The binder covers a surface made of two helices, their neighboring loops and the adjoining strand residues of a bacterial HMA domain-containing protein.

Target sequence: MAQVKKVTLNIQGMHCNSCASGIQMVLQSTDGVLNASANYDAKKGEVEFDEERTNIDAILKAIEQLGYKAMPQ

The binder is a nanobody, with this starting sequence: EVQLVESGGGLVQAGGSLRLSCAASGFTVSDYRMDWYRQAPGKQRVVVASIFRSGITAYSNSVKGRFTISRDNAKNTVYLQMNSLKPEDTAVYYCAADRAGVDYEEPEHYWGQGTQVTVSS

The two are predicted to dock like this:
């Protein structure tokens, strides 16, 4: 039924752990996102999402609206 | 001179409500990501609500649906409306401002002194 995809993101513009927490909170509230995490030290995020409800481009755009930039690894 | 001054904390019974205020001076709140953090006794300080420059809001799972962050640009003030309070919400609440993102080479990060919220059962 749902096609779950897991993508690792490289994230630019974070400079403390609070940035990572903010990105994570926004992604976890985004429709179609099942799981999300972000790590400041690694400059990375991970997102699991339902391809029937959202897509990677929408997720990247959500991060960009916060002032950061993300690219799939 | 940058200042963040929190107010509105206090003692409240479970199920009650409080509204915290964070009055800012020395910068414009709409230019910053504004956060509310909390620190329970013996625990690390964690973010519970954020309002980004764009106006997008985000919440931790522990407070989602119960807390609302907002800002009043005319008063240069950020609020945290806390409803349906639980004893586990007991903490010192801090207002913070962060100027981070790809547009800023040097981060700016400011903290308030905190306001105590105690929720009794």
């Amino acid at each position: 039924m749902a096609q779950v995809k897991k993508v690792t993101l490289n994230i630019q513009g974070m400079h403390c752990n609070s940035c990572a927490s903010g990105i994570q909170m926004v992604l976890q509230s985004t429709d179609g996102v099942l799981n999300a995490s972000a790590n400041y030290d690694a400059k990375k995020g991970e997102v699991e999402f339902d391809e029937e409800r959202t897509n990677i481009d929408a997720i990247l755009k959500a991060i960009e609206q916060l002032g950061y930039k993300a690219m799939p690894q | 001179e940058v200042q963040l001054v929190e107010s509105g904390g206090g003692l409240v019974q479970a199920g009650g409500s409080l509204r915290l205020s964070c009055a800012a001076s020395g910068f414009t709140v709409s230019d910053y990501r504004m956060d509310w953090y909390r620190q329970a006794p013996g625990k690390q300080r964690v973010v519970v609500a954020s309002i980004f420059r764009s106006g997008i809001t985000a919440y931790s799972n522990s407070v989602k649906g119960r807390f609302t962050i907002s800002r009043d640009n005319a008063k240069n003030t950020v609020y945290l409306q806390m409803n349906s309070l639980k004893p586990e919400d007991t903490a010192v609440y801090y207002c913070a401002a962060d100027r981070a993102g790809v547009d800023y080479e040097e981060p700016e990060h400011y903290w308030g002194q905190g306001t105590q919220v105690t929720v009794s059962s």

Numbering runs sequentially along each chain and follows no antibody scheme. All structures and binding effects here, however believable, are computed rather than measured. Every substitution is in the binder and is made on the parent sequence, the best design so far.

## Variant 1

Q: What happens with Arg33Tyr in CDR1 and Gly101Leu in CDR3?

A: The variant ranks worse. In the parent, Arg33 hydrogen-bonds to the backbone of target Ser18, and Gly101 pairs backbone to backbone with target Gly13. The variant cannot be placed reliably, so the fate of these bonds is unknown.

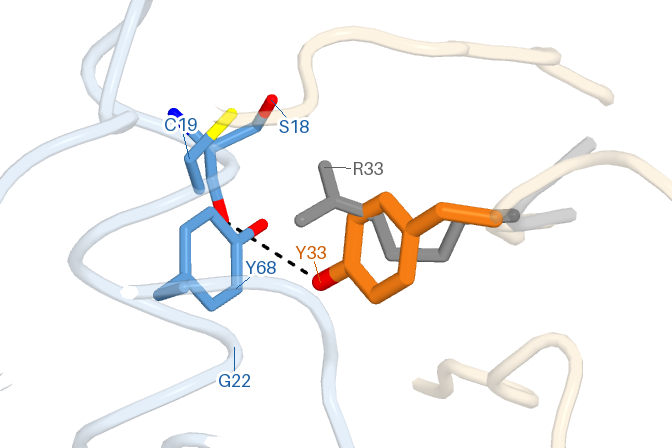
Arg33Tyr near target Ser18, Cys19 and Tyr68, with the old side chain gray, the new orange and target residues blue. In every panel, a dashed line is a polar contact in that particular model; only those that persist from model to model count as bonds in the text.

## Variant 2

Q: How do Arg33Leu in CDR1 and Ala100Ser in CDR3 fare?

A: Predicted affinity rises, and both enter the parent sequence. Leu33 trades the bond to target Ser18 for packing against Cys19. Ala100 rested on target His15, whereas Ser100, with its added hydroxyl, touches and hydrogen-bonds to target Tyr68. Binder Gly101 also gains a backbone bond to His15. Either substitution could be responsible.

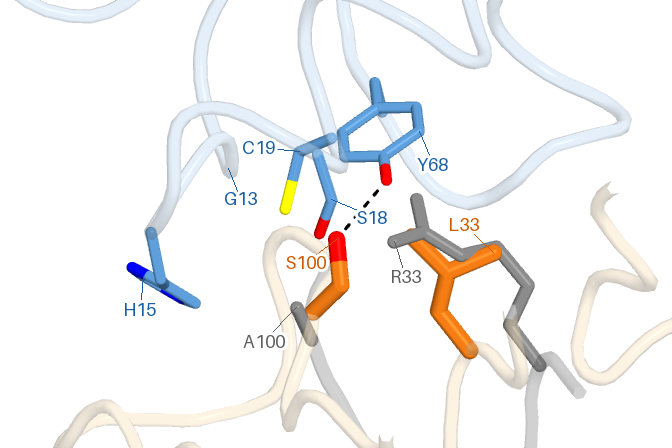
Ala100Ser and Arg33Leu with target His15, Ser18, Cys19 and Tyr68.

## Variant 3

Q: What follows from Ala58Ser in CDR2 and Val102Ile in CDR3?

A: By the model, this variant is far less likely to bind. Ser58 keeps target Met25 but loses Val26, while Ile102 exchanges target Tyr68 for Lys69. A hydroxyl may suit the greasy helix face poorly, though such modest changes hardly explain so large a drop.

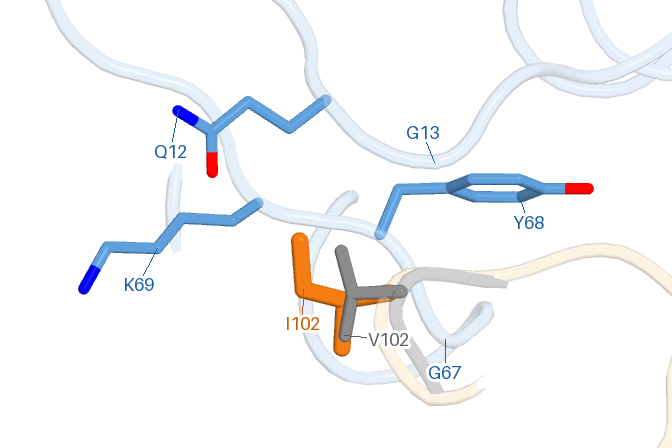
Val102Ile beside target Gln12, Tyr68 and Lys69.

## Variant 4

Q: Where do Arg99Asn and Val102Ala, both in CDR3, leave the design?

A: It is inferior by the score. Asn99 gains a hydrogen bond to target His15, which arginine only grazed. However, the smaller Ala102 gives up target Gln12 and Tyr68 for Lys69, and binder Asp98 loses its bond to target Ser18. These losses may outweigh the gain.

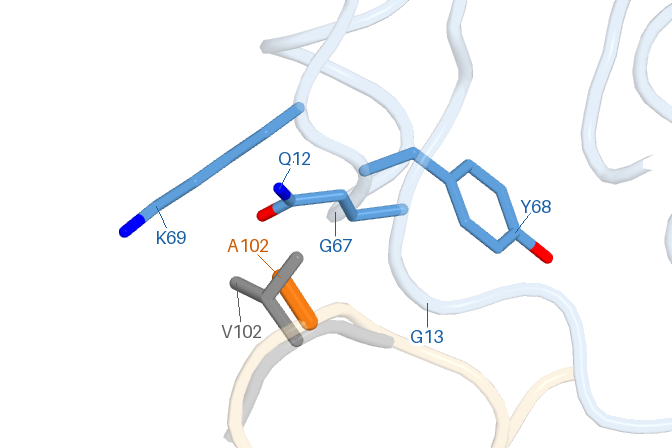
Val102Ala with target Gln12, Gly67, Tyr68 and Lys69.

## Variant 5

Q: What if Ala58Gly in CDR2 joins Val102Pro and Tyr104Phe in CDR3?

A: Predicted affinity falls. Lacking a methyl group, Gly58 only brushes target Met25 and Val26. Pro102 shifts from target Gln12 and Tyr68 to Gly13 and loses the backbone bond to Gly67, plausibly because proline has no amide hydrogen. Position 104 loses its backbone bond to target His15.

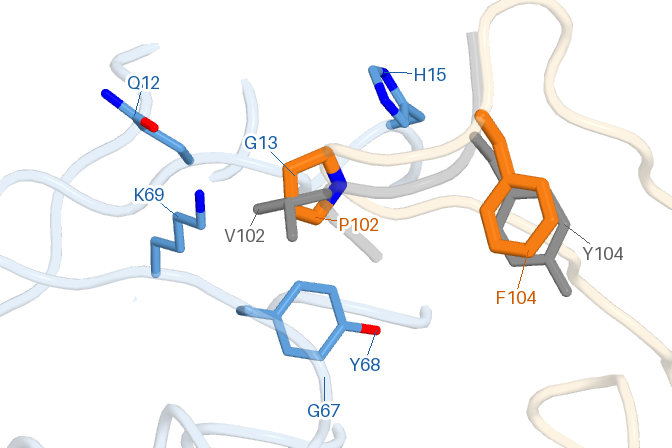
Val102Pro and Tyr104Phe near target Gly13, His15 and Gly67.

## Variant 6

Q: How does CDR3 respond to Asp98Gln with Val102Asp?

A: The calculation strongly disfavors the pair. In the parent, Asp98 touches target Cys16 and hydrogen-bonds to Ser18, while Val102 lies against target Gln12 and Tyr68. Putting a charge in that packing site may be costly, but no trustworthy pose shows what happens.

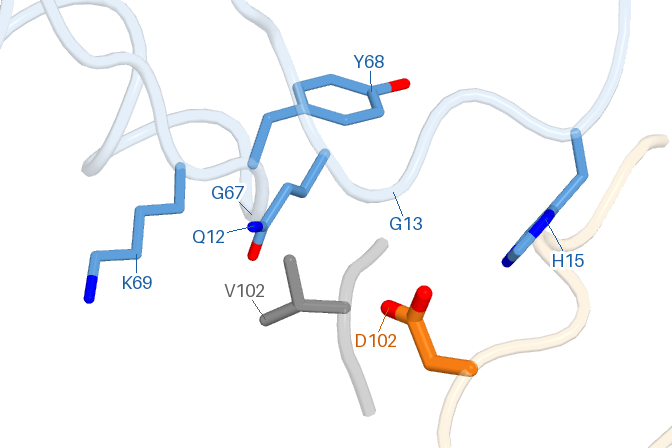
Val102Asp laid onto the parent's pose, with target Gln12, Gly67 and Tyr68.

## Variant 7

Q: What comes of Leu33Asp in CDR1 with Val102Pro and Pro107Gly in CDR3?

A: This combination ranks far worse. It replaces three nonpolar side chains that meet the target: Leu33 at Cys19, Val102 at Gln12 and Tyr68, and Pro107 at His15. The new arrangement is too uncertain to interpret.

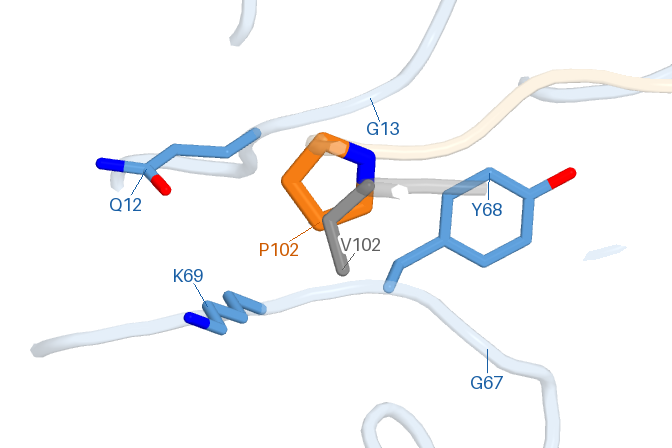
Val102Pro beside target Gln12, Gly67 and Tyr68.

## Variant 8

Q: What about Ser50Ile in CDR2 with Val102Tyr and Pro107Gly in CDR3?

A: The variant is superior by the score, and all three carry forward. Tyr102 keeps the backbone bond to target Gly67 and spans Gln12, Tyr68 and now Lys69, as a broad ring can. Ile50 skims more of the target helix than serine did, while Gly107 nearly lets go of target His15, which binder Ser100 now engages. No single substitution can claim the gain.

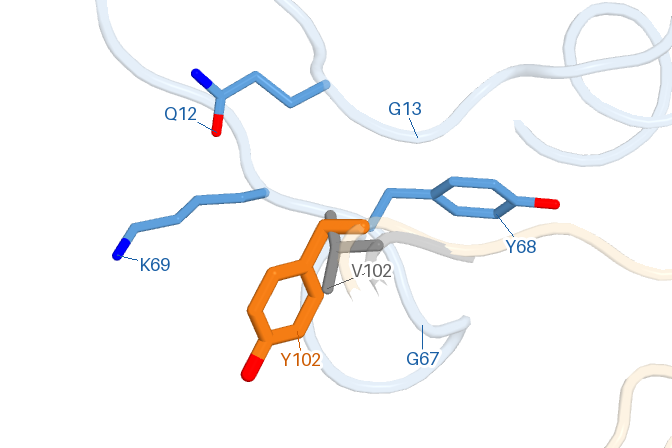
Val102Tyr with target Gln12, Gly67, Tyr68 and Lys69.

## Variant 9

Q: What do Gly101Thr and Tyr104Pro do in CDR3?

A: Predicted affinity falls sharply. Thr101 loses glycine's backbone bonds to target Gly13 and His15, and Pro104 loses another to His15. Both new residues restrict the backbone, so the loop may no longer adopt the shape those bonds require.

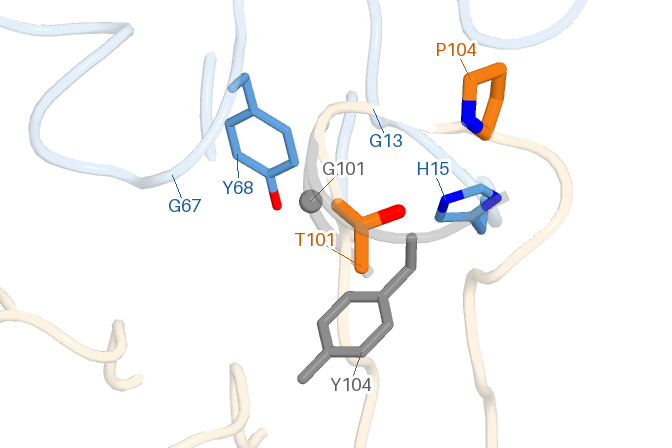
Gly101Thr and Tyr104Pro near target Gly13 and His15.

## Variant 10

Q: How does the design take Ala58Lys in CDR2 plus Ser100Pro and Gly107Arg in CDR3?

A: It becomes much less likely to bind, by the model. Lys58 still meets target Met25, but Pro100 abandons serine's bonds to the target backbone at Gly13 and His15 and rests on Gly67. Arg107 reaches much farther than glycine, bonding to target Leu66, Gly67 and Tyr68. Yet the whole binder shifts, and its Asp35 loses target Ser18, suggesting that the new bonds come at the expense of the old fit.

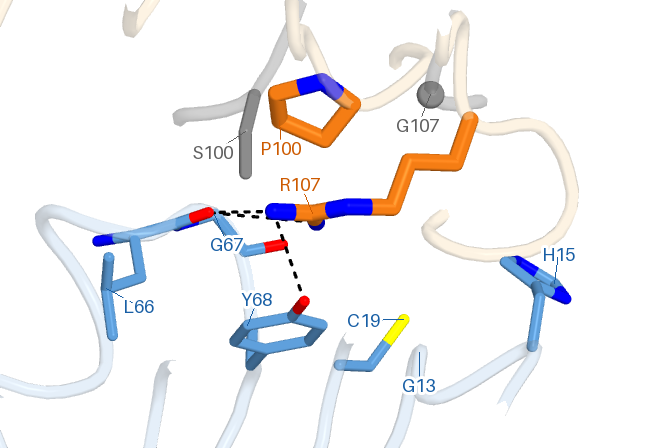
Ser100Pro and Gly107Arg with target His15, Leu66, Gly67 and Tyr68, the parent laid onto the new pose.

## Variant 11

Q: What is the effect of Asp103Glu and Tyr104Phe in CDR3?

A: The ranking is about level, and the parent sequence stays. Position 103 goes from no stable contact to grazing target Gly67. Phe104 retains the backbone bond to target His15, so the tyrosine hydroxyl appears dispensable here.

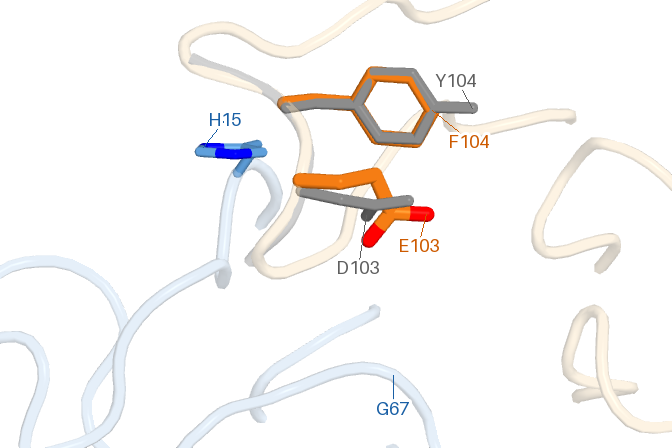
Tyr104Phe and Asp103Glu beside target His15 and Gly67.

## Variant 12

Q: How do Leu33Ile in CDR1 and Tyr102Arg in CDR3 compare with the parent?

A: They rank worse. Ile33, branched closer to the backbone, loses target Cys19. Arg102 keeps target Gly67 and Lys69 and adds a bond to the Tyr68 backbone, but no longer packs against Gln12 or Tyr68. The extra bond may not repay the lost packing.

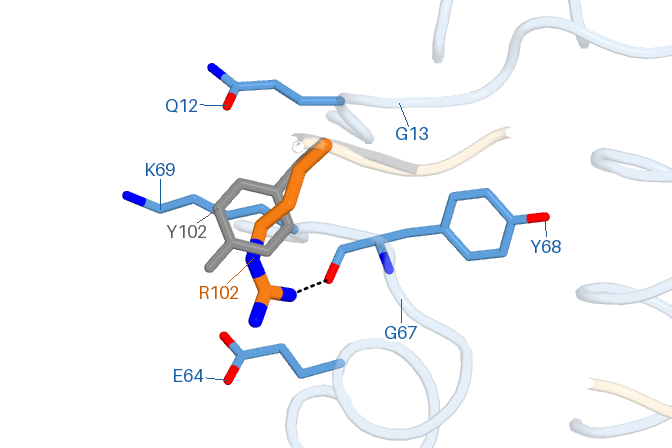
Tyr102Arg with target Gln12, Gly67, Tyr68 and Lys69.

## Variant 13

Q: What results from Leu33Lys in CDR1 and Ser54Asn in CDR2?

A: The calculation favors this variant, which becomes the parent sequence. Lysine offers a hydrocarbon stem and a polar tip, and Lys33 both preserves packing on target Cys19 and adds a hydrogen bond to Ser18. The longer Asn54 bonds to the backbone of target Gln65, which serine scarcely reached. Either bond, or both, may help.

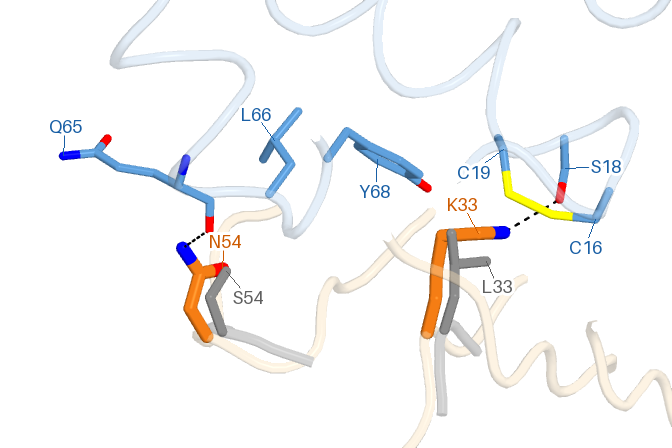
Leu33Lys and Ser54Asn near target Ser18, Cys19 and Gln65.

## Variant 14

Q: What if Lys33Leu in CDR1 and Ile50Ser in CDR2 restore earlier residues?

A: Predicted affinity drops steeply. Leu33 holds target Cys19 but cannot hydrogen-bond through its side chain to Ser18, and binder Tyr37 loses its Ser18 bond too. Ser50 skims less of the helix. This points to the bonds around Ser18, although isoleucine's light contacts may also matter.

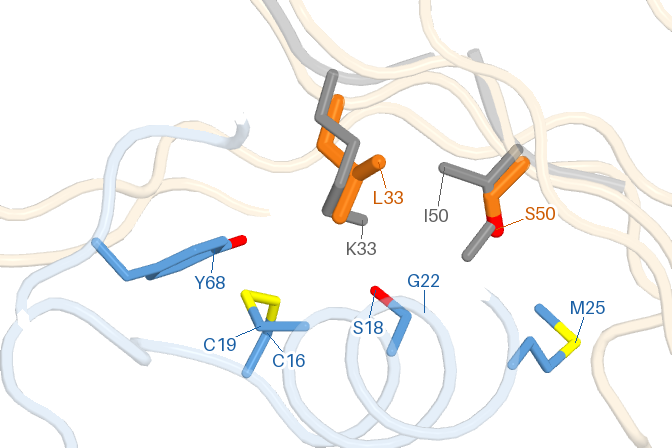
Lys33Leu and Ile50Ser with target Ser18, Cys19 and Met25.

## Variant 15

Q: How do Lys33Leu, Phe52Met and Tyr104Gln, one in each CDR, turn out?

A: The result is far inferior by the score. Leu33 merely packs against target Ser18. Met52 keeps target Gly22 and Leu66 but misses Val26 and Tyr68, perhaps for want of the ring's breadth. Gln104 retains its backbone bond to target His15, while binder Ser100 loses its hold on target Gly13 and His15.

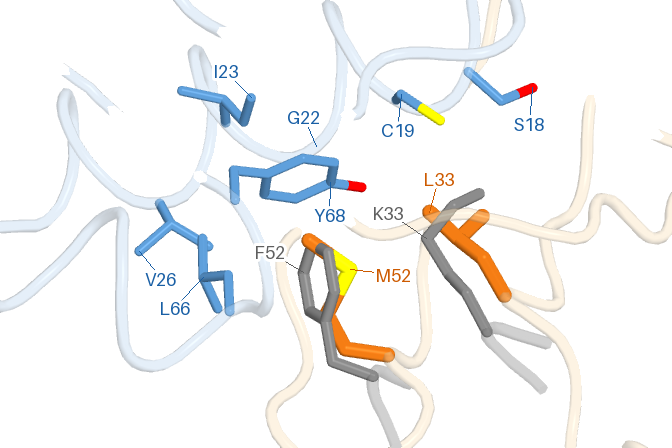
Phe52Met and Lys33Leu among target Ser18, Gly22, Val26, Leu66 and Tyr68.

## Variant 16

Q: Which way do Asp98Thr, Tyr102Gln and Glu106Leu in CDR3 move the design?

A: Binding is less likely, by the model. Thr98 keeps target Cys16 but drops the bond to Ser18. Gln102 retains target Gly67 and Lys69 while losing the ring's contacts with Gln12 and Tyr68. Position 106 gives up only a faint touch on target His15, so the other two seem likelier causes.

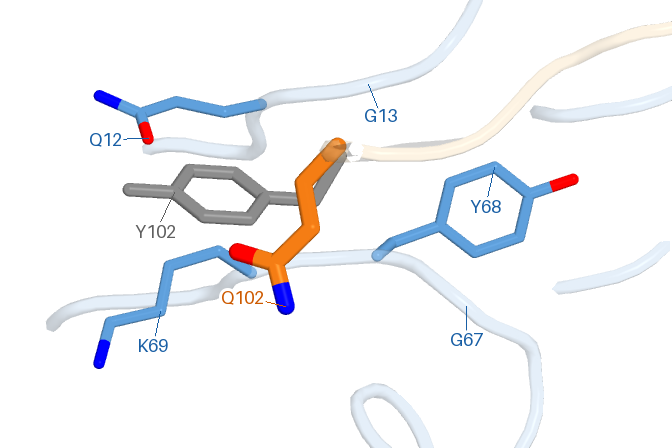
Tyr102Gln beside target Gln12, Tyr68 and Lys69.

## Variant 17

Q: What happens when Asn54Tyr in CDR2 accompanies Gly101Ser in CDR3?

A: The variant ranks much worse. Tyr54 swaps the bond to target Gln65 for packing on Leu66. Ser101 still pairs with target Gly13 but loses the backbone bond to His15, again suggesting that this stretch of loop suits glycine.

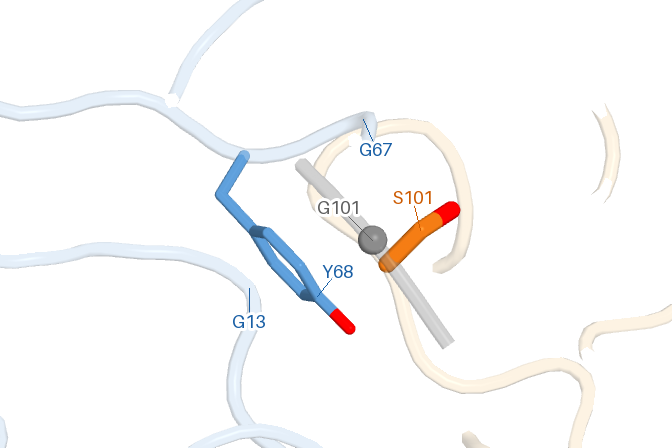
Gly101Ser near target Gly13, Gly67 and Tyr68.

## Variant 18

Q: How do Ile50Lys and Asn54His in CDR2 fare with Ser100Tyr in CDR3?

A: They are heavily disfavored by the calculation. Lys50 turns light contact into packing and hydrogen bonds to target Ser18 and Ser21, and His54 preserves the bond to target Gln65. The bulky Tyr100, however, leaves target Gly13 and His15 for Gly67 and Tyr68. Losing serine's bonds, or partly burying lysine's charge, could explain the decline.

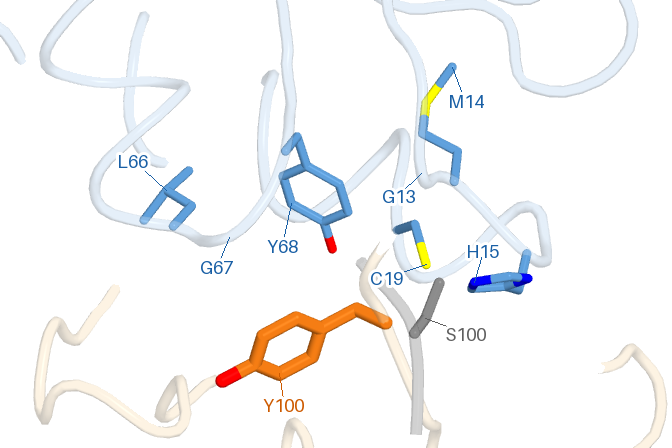
Ser100Tyr with target Gly13, His15, Gly67 and Tyr68.

## The resulting design

Variant 13 is the best overall and ranks far better than the start. Its net substitutions are Arg33Lys, Ser50Ile, Ser54Asn, Ala100Ser, Val102Tyr and Pro107Gly, and its interface is predicted with confidence.

Final sequence: EVQLVESGGGLVQAGGSLRLSCAASGFTVSDYKMDWYRQAPGKQRVVVAIIFRNGITAYSNSVKGRFTISRDNAKNTVYLQMNSLKPEDTAVYYCAADRSGYDYEEGEHYWGQGTQVTVSS

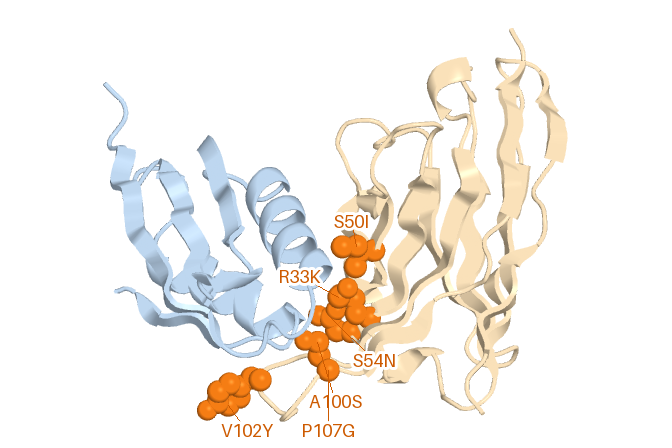
The final complex, with the target pale blue, the binder pale orange and side chains that differ from the start as orange spheres.

Because substitutions always come in groups, the preferences at each position are inferences. In CDR3, the predictions favor a small, polar Ser100 and a flexible Gly101 that bond to target Gly13 and His15. Position 102 does best with tyrosine, which covers target Gln12, Tyr68 and Lys69 while its backbone pairs with Gly67. Position 104 appears to act through its backbone.

Around target Ser18, the predictions favor polar partners: binder Lys33, Asp35, Tyr37 and Asp98. The nonpolar helix faces suit an aromatic Phe52 and a small Ala58 from the binder, with Ile50 nearby and Asn54 bonding to the target backbone at Gln65.

The calculations argue against larger residues at binder positions 100 and 101, proline at 100, 102 or 104, and any residue at 102 that gives up packing on target Tyr68. Extra hydrogen bonds are no guarantee of higher predicted affinity when these contacts are lost.